Student: The target is a CENP-V/GFA domain-containing protein from Pseudomonadota, possibly just one domain of it, and the binder is a nanobody.

Target sequence: MKAQCLCGAVSLETAENRELHACHCGKCRVWGSGASFTLAAQSPEITGSEHIAYYQSSEWAQRCFCKHCGTHLFVQVGNDYYINAGLFADNAGFETSSQIFIDCKAPYYDLANDTPKLTEAEFLEMVGAAG

Starting nanobody: DVQLVESGGGLVQAGGSLRLSCAASGFTFSNYYDYWGRQAPGKGREWVSGIILSMGLIAYASSVKGRFTISRDNAKNTLYLQMNNLKPEDTALYYCARKNLGLGFRGPAYWGQGTQVTVSS

Backbone model:
């Protein structure tokens, strides 16, 4: 799957994944005003990485963007990338599969999607049980 | 070799406090989810509290929220659970666990052997 920023200086190539997760946390809200719709990828092939700037938003997480056009690219946590779904021009078959941090959601929107909705506690409990 | 070692359990009267420690050693990764679980006699494992520093997340099971506080000392590589206002239903084997988030959220966790907490009425 192929993605790029608005100006084309940064491009990504990832394995097939059309499963989106909507994050309602406060940091995603400050970054982009609403839910962040992302897909998970590991070690995407990046072209133009010298054009990527980042903000270290926690000890482990970097919020990455194109330094030329400001396009928000992904949140990187170690080798895990949570890529902005909007970067992919071919979005056929993209499906919002879950909403996380629903207890942190701003009051000014609701998603019409019929999905599982996880609070912070439910998310952390689920991550502890996985595996 | 990786190791998680819990300590600080014991016998305490209802209304009392205990502080559990979980010392981690031998881990080579830096991005992790640390959590406490417990297992009461004749019951399944129950998630108690977890912390992901990389995401700024701390959460608690509803049964302990407001009474328990999870914390972490990164310099000592030690996870803590401060347990206040203990109740007899808190009696359990308490264990810590650590998951490497670099392997994704579905990767395996490492477990300690646990420390016994017994709360008398």

Where do they meet?

Tutor: The modelled site takes in the target's C-terminal helix and tail, with nearby loops and strands. Every structure and outcome here is computed, and none is measured. Numbering is sequential along each chain, not by an antibody scheme.

Student: Does Y35N weaken or strengthen the binder's grip?

Tutor: It is predicted to weaken it. Y35, in CDR1, lies against target G128 and hydrogen-bonds to its backbone. Asparagine is probably too small to fill that space, though the variant has no reliable pose to inspect.

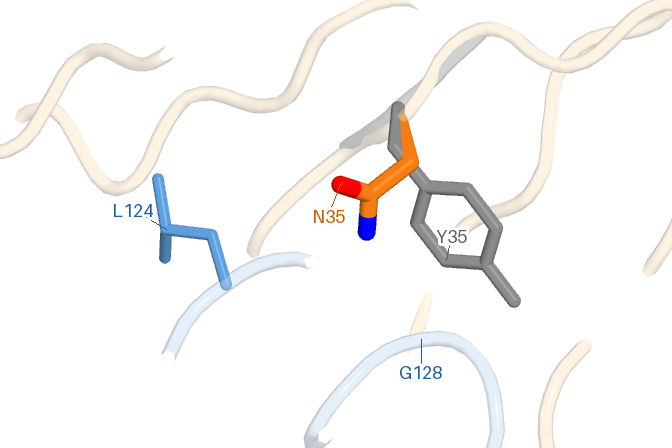
Y35N is laid onto the earlier pose near target L124 and G128, with the old side chain gray, the new one orange and target residues blue. In every panel, a dashed line is a polar contact in that particular model; the discussion ignores those that don't recur across predictions.

Student: Should I expect Y35I to boost binding?

Tutor: No, expect a decline, again without a dependable pose. Isoleucine is hydrophobic but short, which suggests that greasiness cannot replace tyrosine's reach toward target G128. The starting design remains our reference, the best so far.

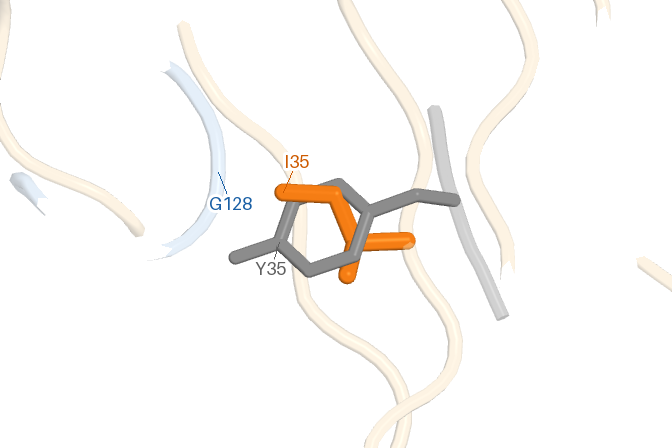
Y35I is shown beside target G128.

Student: Does L57N together with K99R favour or disfavour binding?

Tutor: The pair greatly favours predicted binding and gives the new reference. In CDR2, L57 touches target F101, E120 and L124; N57 keeps the latter two and hydrogen-bonds to E120, an acid well suited to an amide partner. In CDR3, K99 hydrogen-bonds to the backbone of target V127 and A130, while R99 bonds to V127 and rests against both.

Elsewhere, binder L101 gains a backbone hydrogen bond to target Y82, binder R106 forms a salt bridge with target E19, and binder F105 loses contact with target V127. Neither substitution can take the credit alone.

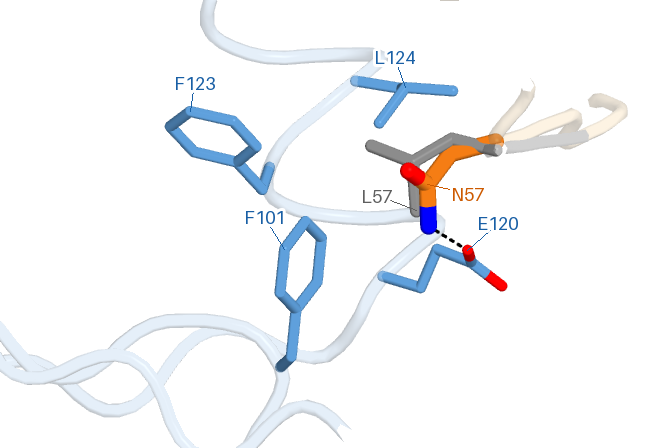
L57N is shown with target F101, E120, F123 and L124.

Student: Relative to that reference, is Y33V a tighter or a looser binder?

Tutor: Looser, by prediction. Y33, in CDR1, spreads over target L124, V127 and G128 and hydrogen-bonds to the L124 backbone. Valine reaches only V127. Binder L101 picks up V127, but binder N57 slips off L124. The long ring and its hydroxyl seem to suit this end of the helix.

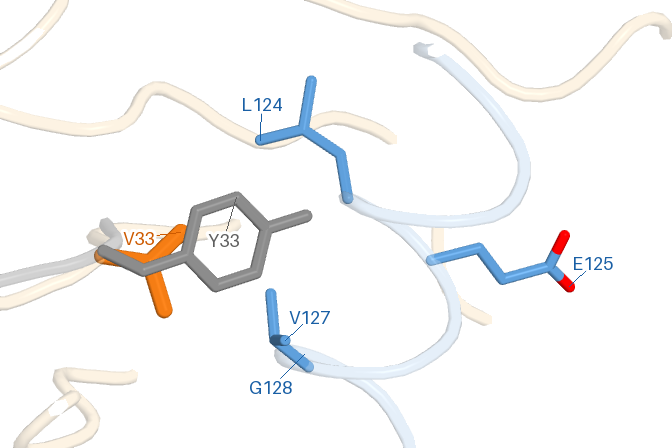
Y33V is shown with target L124, E125, V127 and G128.

Student: Does R99L do anything to binding at all?

Tutor: Yes, it sharply weakens predicted binding, and no trustworthy pose emerges. Leucine's side chain cannot donate arginine's hydrogen bond to the target V127 backbone. Since lysine also makes that bond, a long, positively charged donor probably matters here.

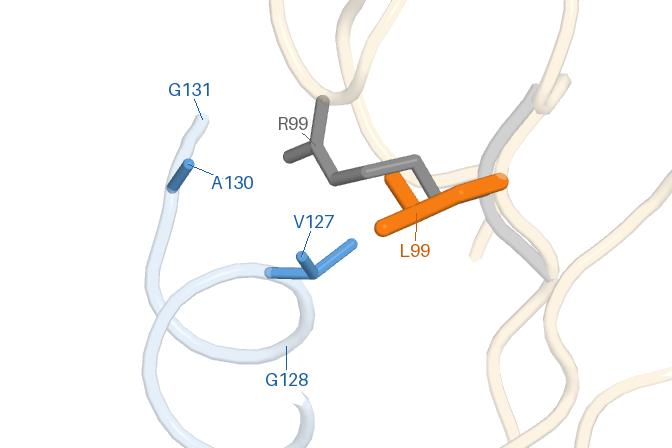
R99L is laid onto the earlier pose near target V127, G128, A130 and G131.

Student: Does L53E weaken or strengthen the grip?

Tutor: It strengthens the modelled grip and joins the reference. In CDR2, L53 simply leans on target W60. Glutamate keeps that contact and adds hydrogen bonds to target S58 and the backbone of E59 and W60, which apparently outweigh the nearby negative charge of E59.

Binder M55 also gains a backbone hydrogen bond to target K27, while bonds from binder S54, N74 and L101 to target S58, E59 and Y82, respectively, disappear.

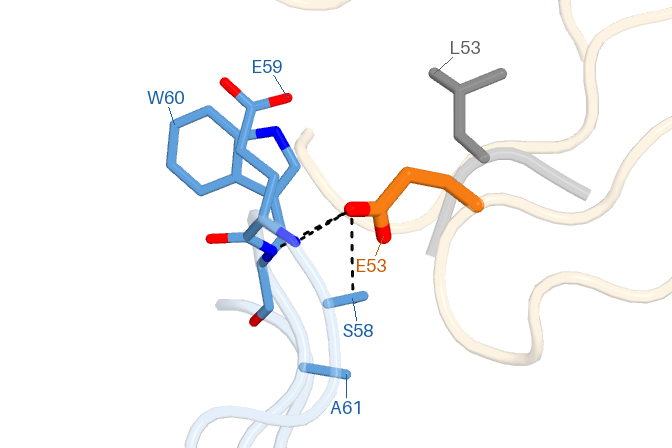
L53E is shown with target S58, E59, W60 and A61.

Student: Should I expect E53T with F105L to boost binding?

Tutor: No, expect a steep decline. Threonine is probably too short for glutamate's bonds to the target's S58 to W60 loop, and leucine removes the CDR3 ring that meets target F123. The variant cannot be placed with confidence, and this pair alone does not show which substitution is responsible.

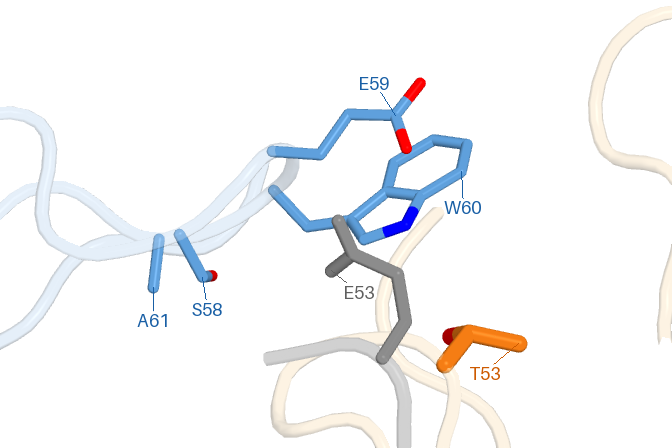
E53T is shown with target S58, E59, W60 and A61.

Student: Does I58K favour or disfavour binding?

Tutor: It is predicted to do neither, so the reference keeps I58. Either side chain at this CDR2 position only grazes target E120 and L124, and lysine forms no salt bridge with the acid.

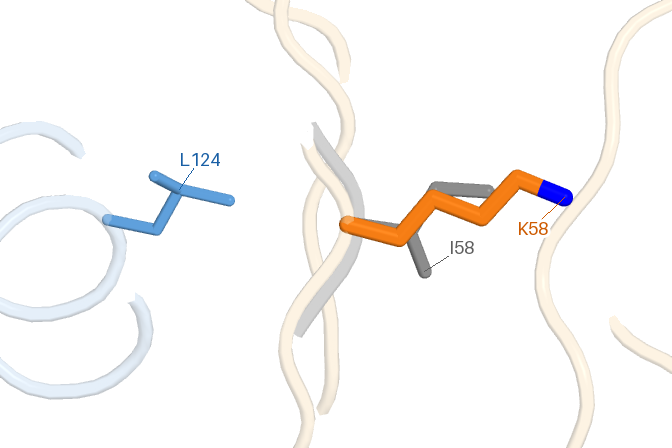
I58K is shown near target L124.

Student: Is the variant with M55W and A59L tighter or looser than the reference?

Tutor: Far looser in the prediction, with no credible pose. Both positions are in CDR2. M55 sits against target F101, besides its backbone bond to K27, and A59 nestles against target E120, A121 and L124. Larger side chains may crowd these spots, but their effects cannot be separated.

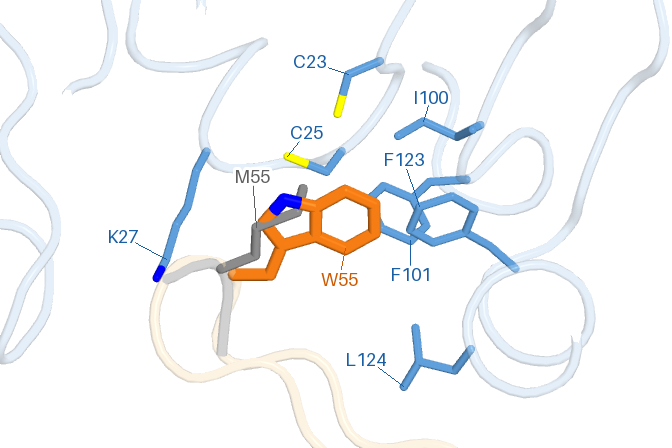
M55W is laid onto the earlier pose among target C23, C25, K27, I100, F101, F123 and L124.

Student: Does E53Y do anything to binding?

Tutor: Yes, it is expected to weaken it greatly. Tyrosine still touches target W60 but loses glutamate's hydrogen bonds. Binder I52 also leaves target F123, and binder M55 leaves target K27 and F101. A backbone bond from binder S54 to target S58 and a salt bridge from binder R106 to target E19 do not compensate. Contact with W60 seems no substitute for bonding to the loop.

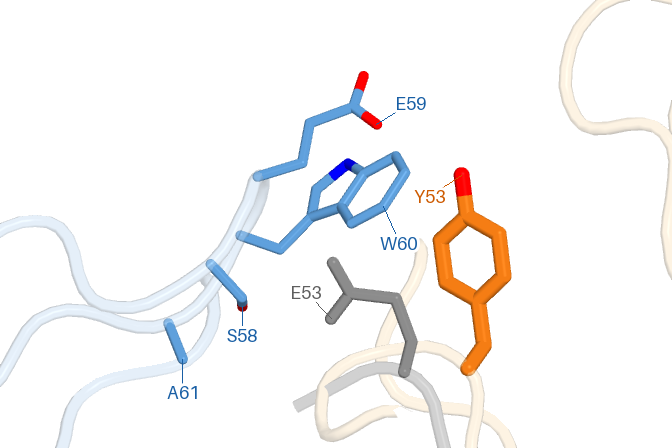
E53Y is shown with target S58, E59, W60 and A61.

Student: Does L101V weaken or strengthen the grip?

Tutor: It severely weakens the computed grip and leaves the pose uncertain. Binder L101 only brushes target Y82 and V127, so its contacts do not explain the loss. Valine branches next to the backbone and might disturb the shape of CDR3.

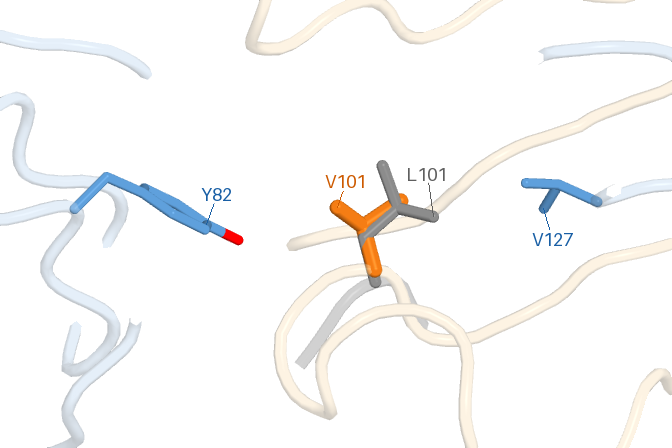
L101V is shown near target Y82 and V127.

Student: Should I expect a boost from E53D?

Tutor: No, expect a large decline. Aspartate forms a salt bridge with target K27 in place of glutamate's contacts with S58, E59 and W60. Binder M55 loses its backbone bond to K27, and binder I52 parts from target F123. The charge is unchanged, so glutamate's extra carbon is probably what lets it engage the loop.

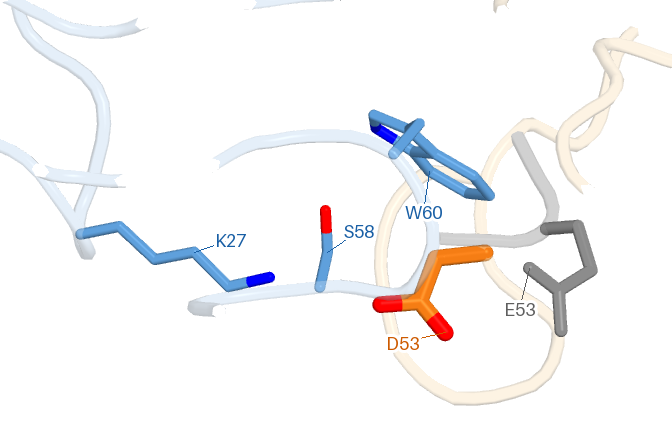
E53D is shown near target K27, S58 and W60, with the old binder laid onto the new pose.

Student: Does S30R favour or disfavour binding?

Tutor: It favours predicted binding and is carried into the reference. At this CDR1 position, serine and arginine both contact target W60, so no new partner explains the gain. Arginine may cover the aromatic ring more fully or attract it through its positive charge, but that is inference.

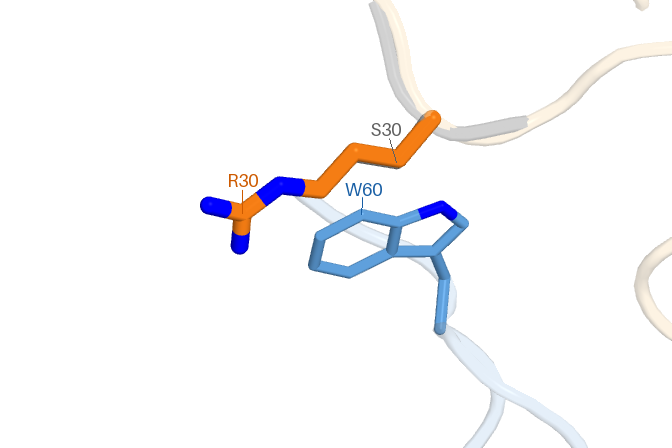
S30R is shown beside target W60.

Student: Is the variant with Y35A and I51E tighter or looser?

Tutor: It is modelled as looser. Alanine gives up tyrosine's hold on target G128 and finds no lasting partner. Position 51, in CDR2, only skims target L124 before and after, though a charge there might unsettle the nanobody itself. Binder Y32 gains contact with target W60, and binder N74 bonds to target E59, without rescuing the variant. The result fits the other losses of Y35, but I51E may contribute.

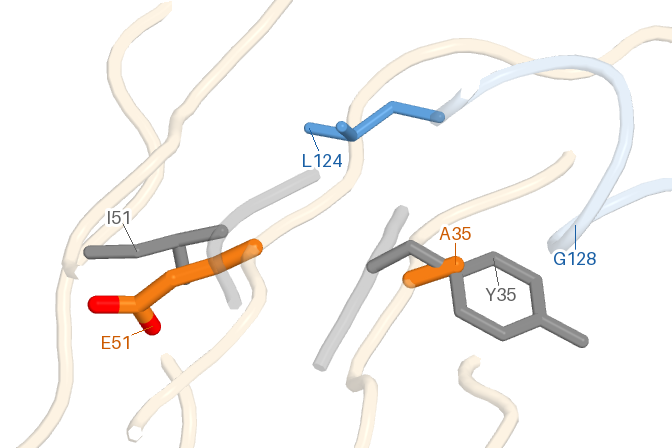
Y35A and I51E are shown with target L124 and G128.

Student: Does F105L alone do anything to binding?

Tutor: Not really, it is predicted to be neutral, and F105 stays. Leucine keeps contact with target F123 but loses V127. Binder E53 and G102 gain backbone hydrogen bonds to target S58 and Q42, respectively, while binder Y35 loses its bond to target G128. This points to E53T as the likelier cause of the earlier pair's decline, although the reference has since gained R30.

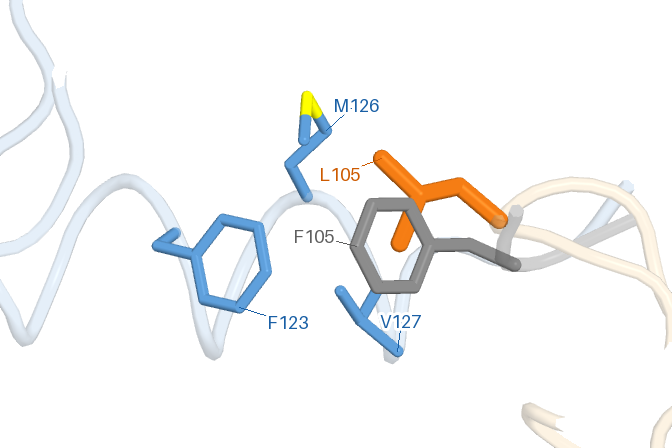
F105L is shown with target F123, M126 and V127.

Student: Which design is best overall?

Tutor: The one carrying S30R, L53E, L57N and K99R. It is predicted to bind far better than the start, and its interface is modelled with confidence.

Final sequence: DVQLVESGGGLVQAGGSLRLSCAASGFTFRNYYDYWGRQAPGKGREWVSGIIESMGNIAYASSVKGRFTISRDNAKNTLYLQMNNLKPEDTALYYCARRNLGLGFRGPAYWGQGTQVTVSS

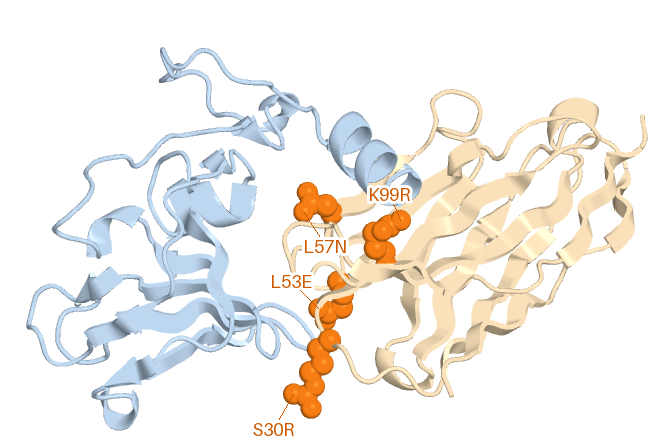
The whole final complex is shown with the target pale blue, the binder pale orange and the side chains that differ from the start as orange spheres.

Student: So what does this target want from a binder?

Tutor: Along the target's last helix and tail, the predictions favour side chains long enough to lie against it and reach its backbone: tyrosines at binder positions 33 and 35, and arginine at 99. That arginine is favoured jointly with binder N57, which bonds to target E120. At the target's S58 to W60 loop, they favour glutamate at binder 53 for its hydrogen bonds, and arginine at binder 30 beside W60.

Binder W47, I52, M55, A59 and F105 supply hydrophobic contact around target F101 and the helix. Binder position 105 tolerates leucine, and 58 tolerates lysine.

Within the binder, the predictions argue against shortening 33, 35 or 99, replacing E53 even with aspartate, and enlarging 55 and 59 together. They also disfavour valine at 101, even though the leucine there hardly meets the target.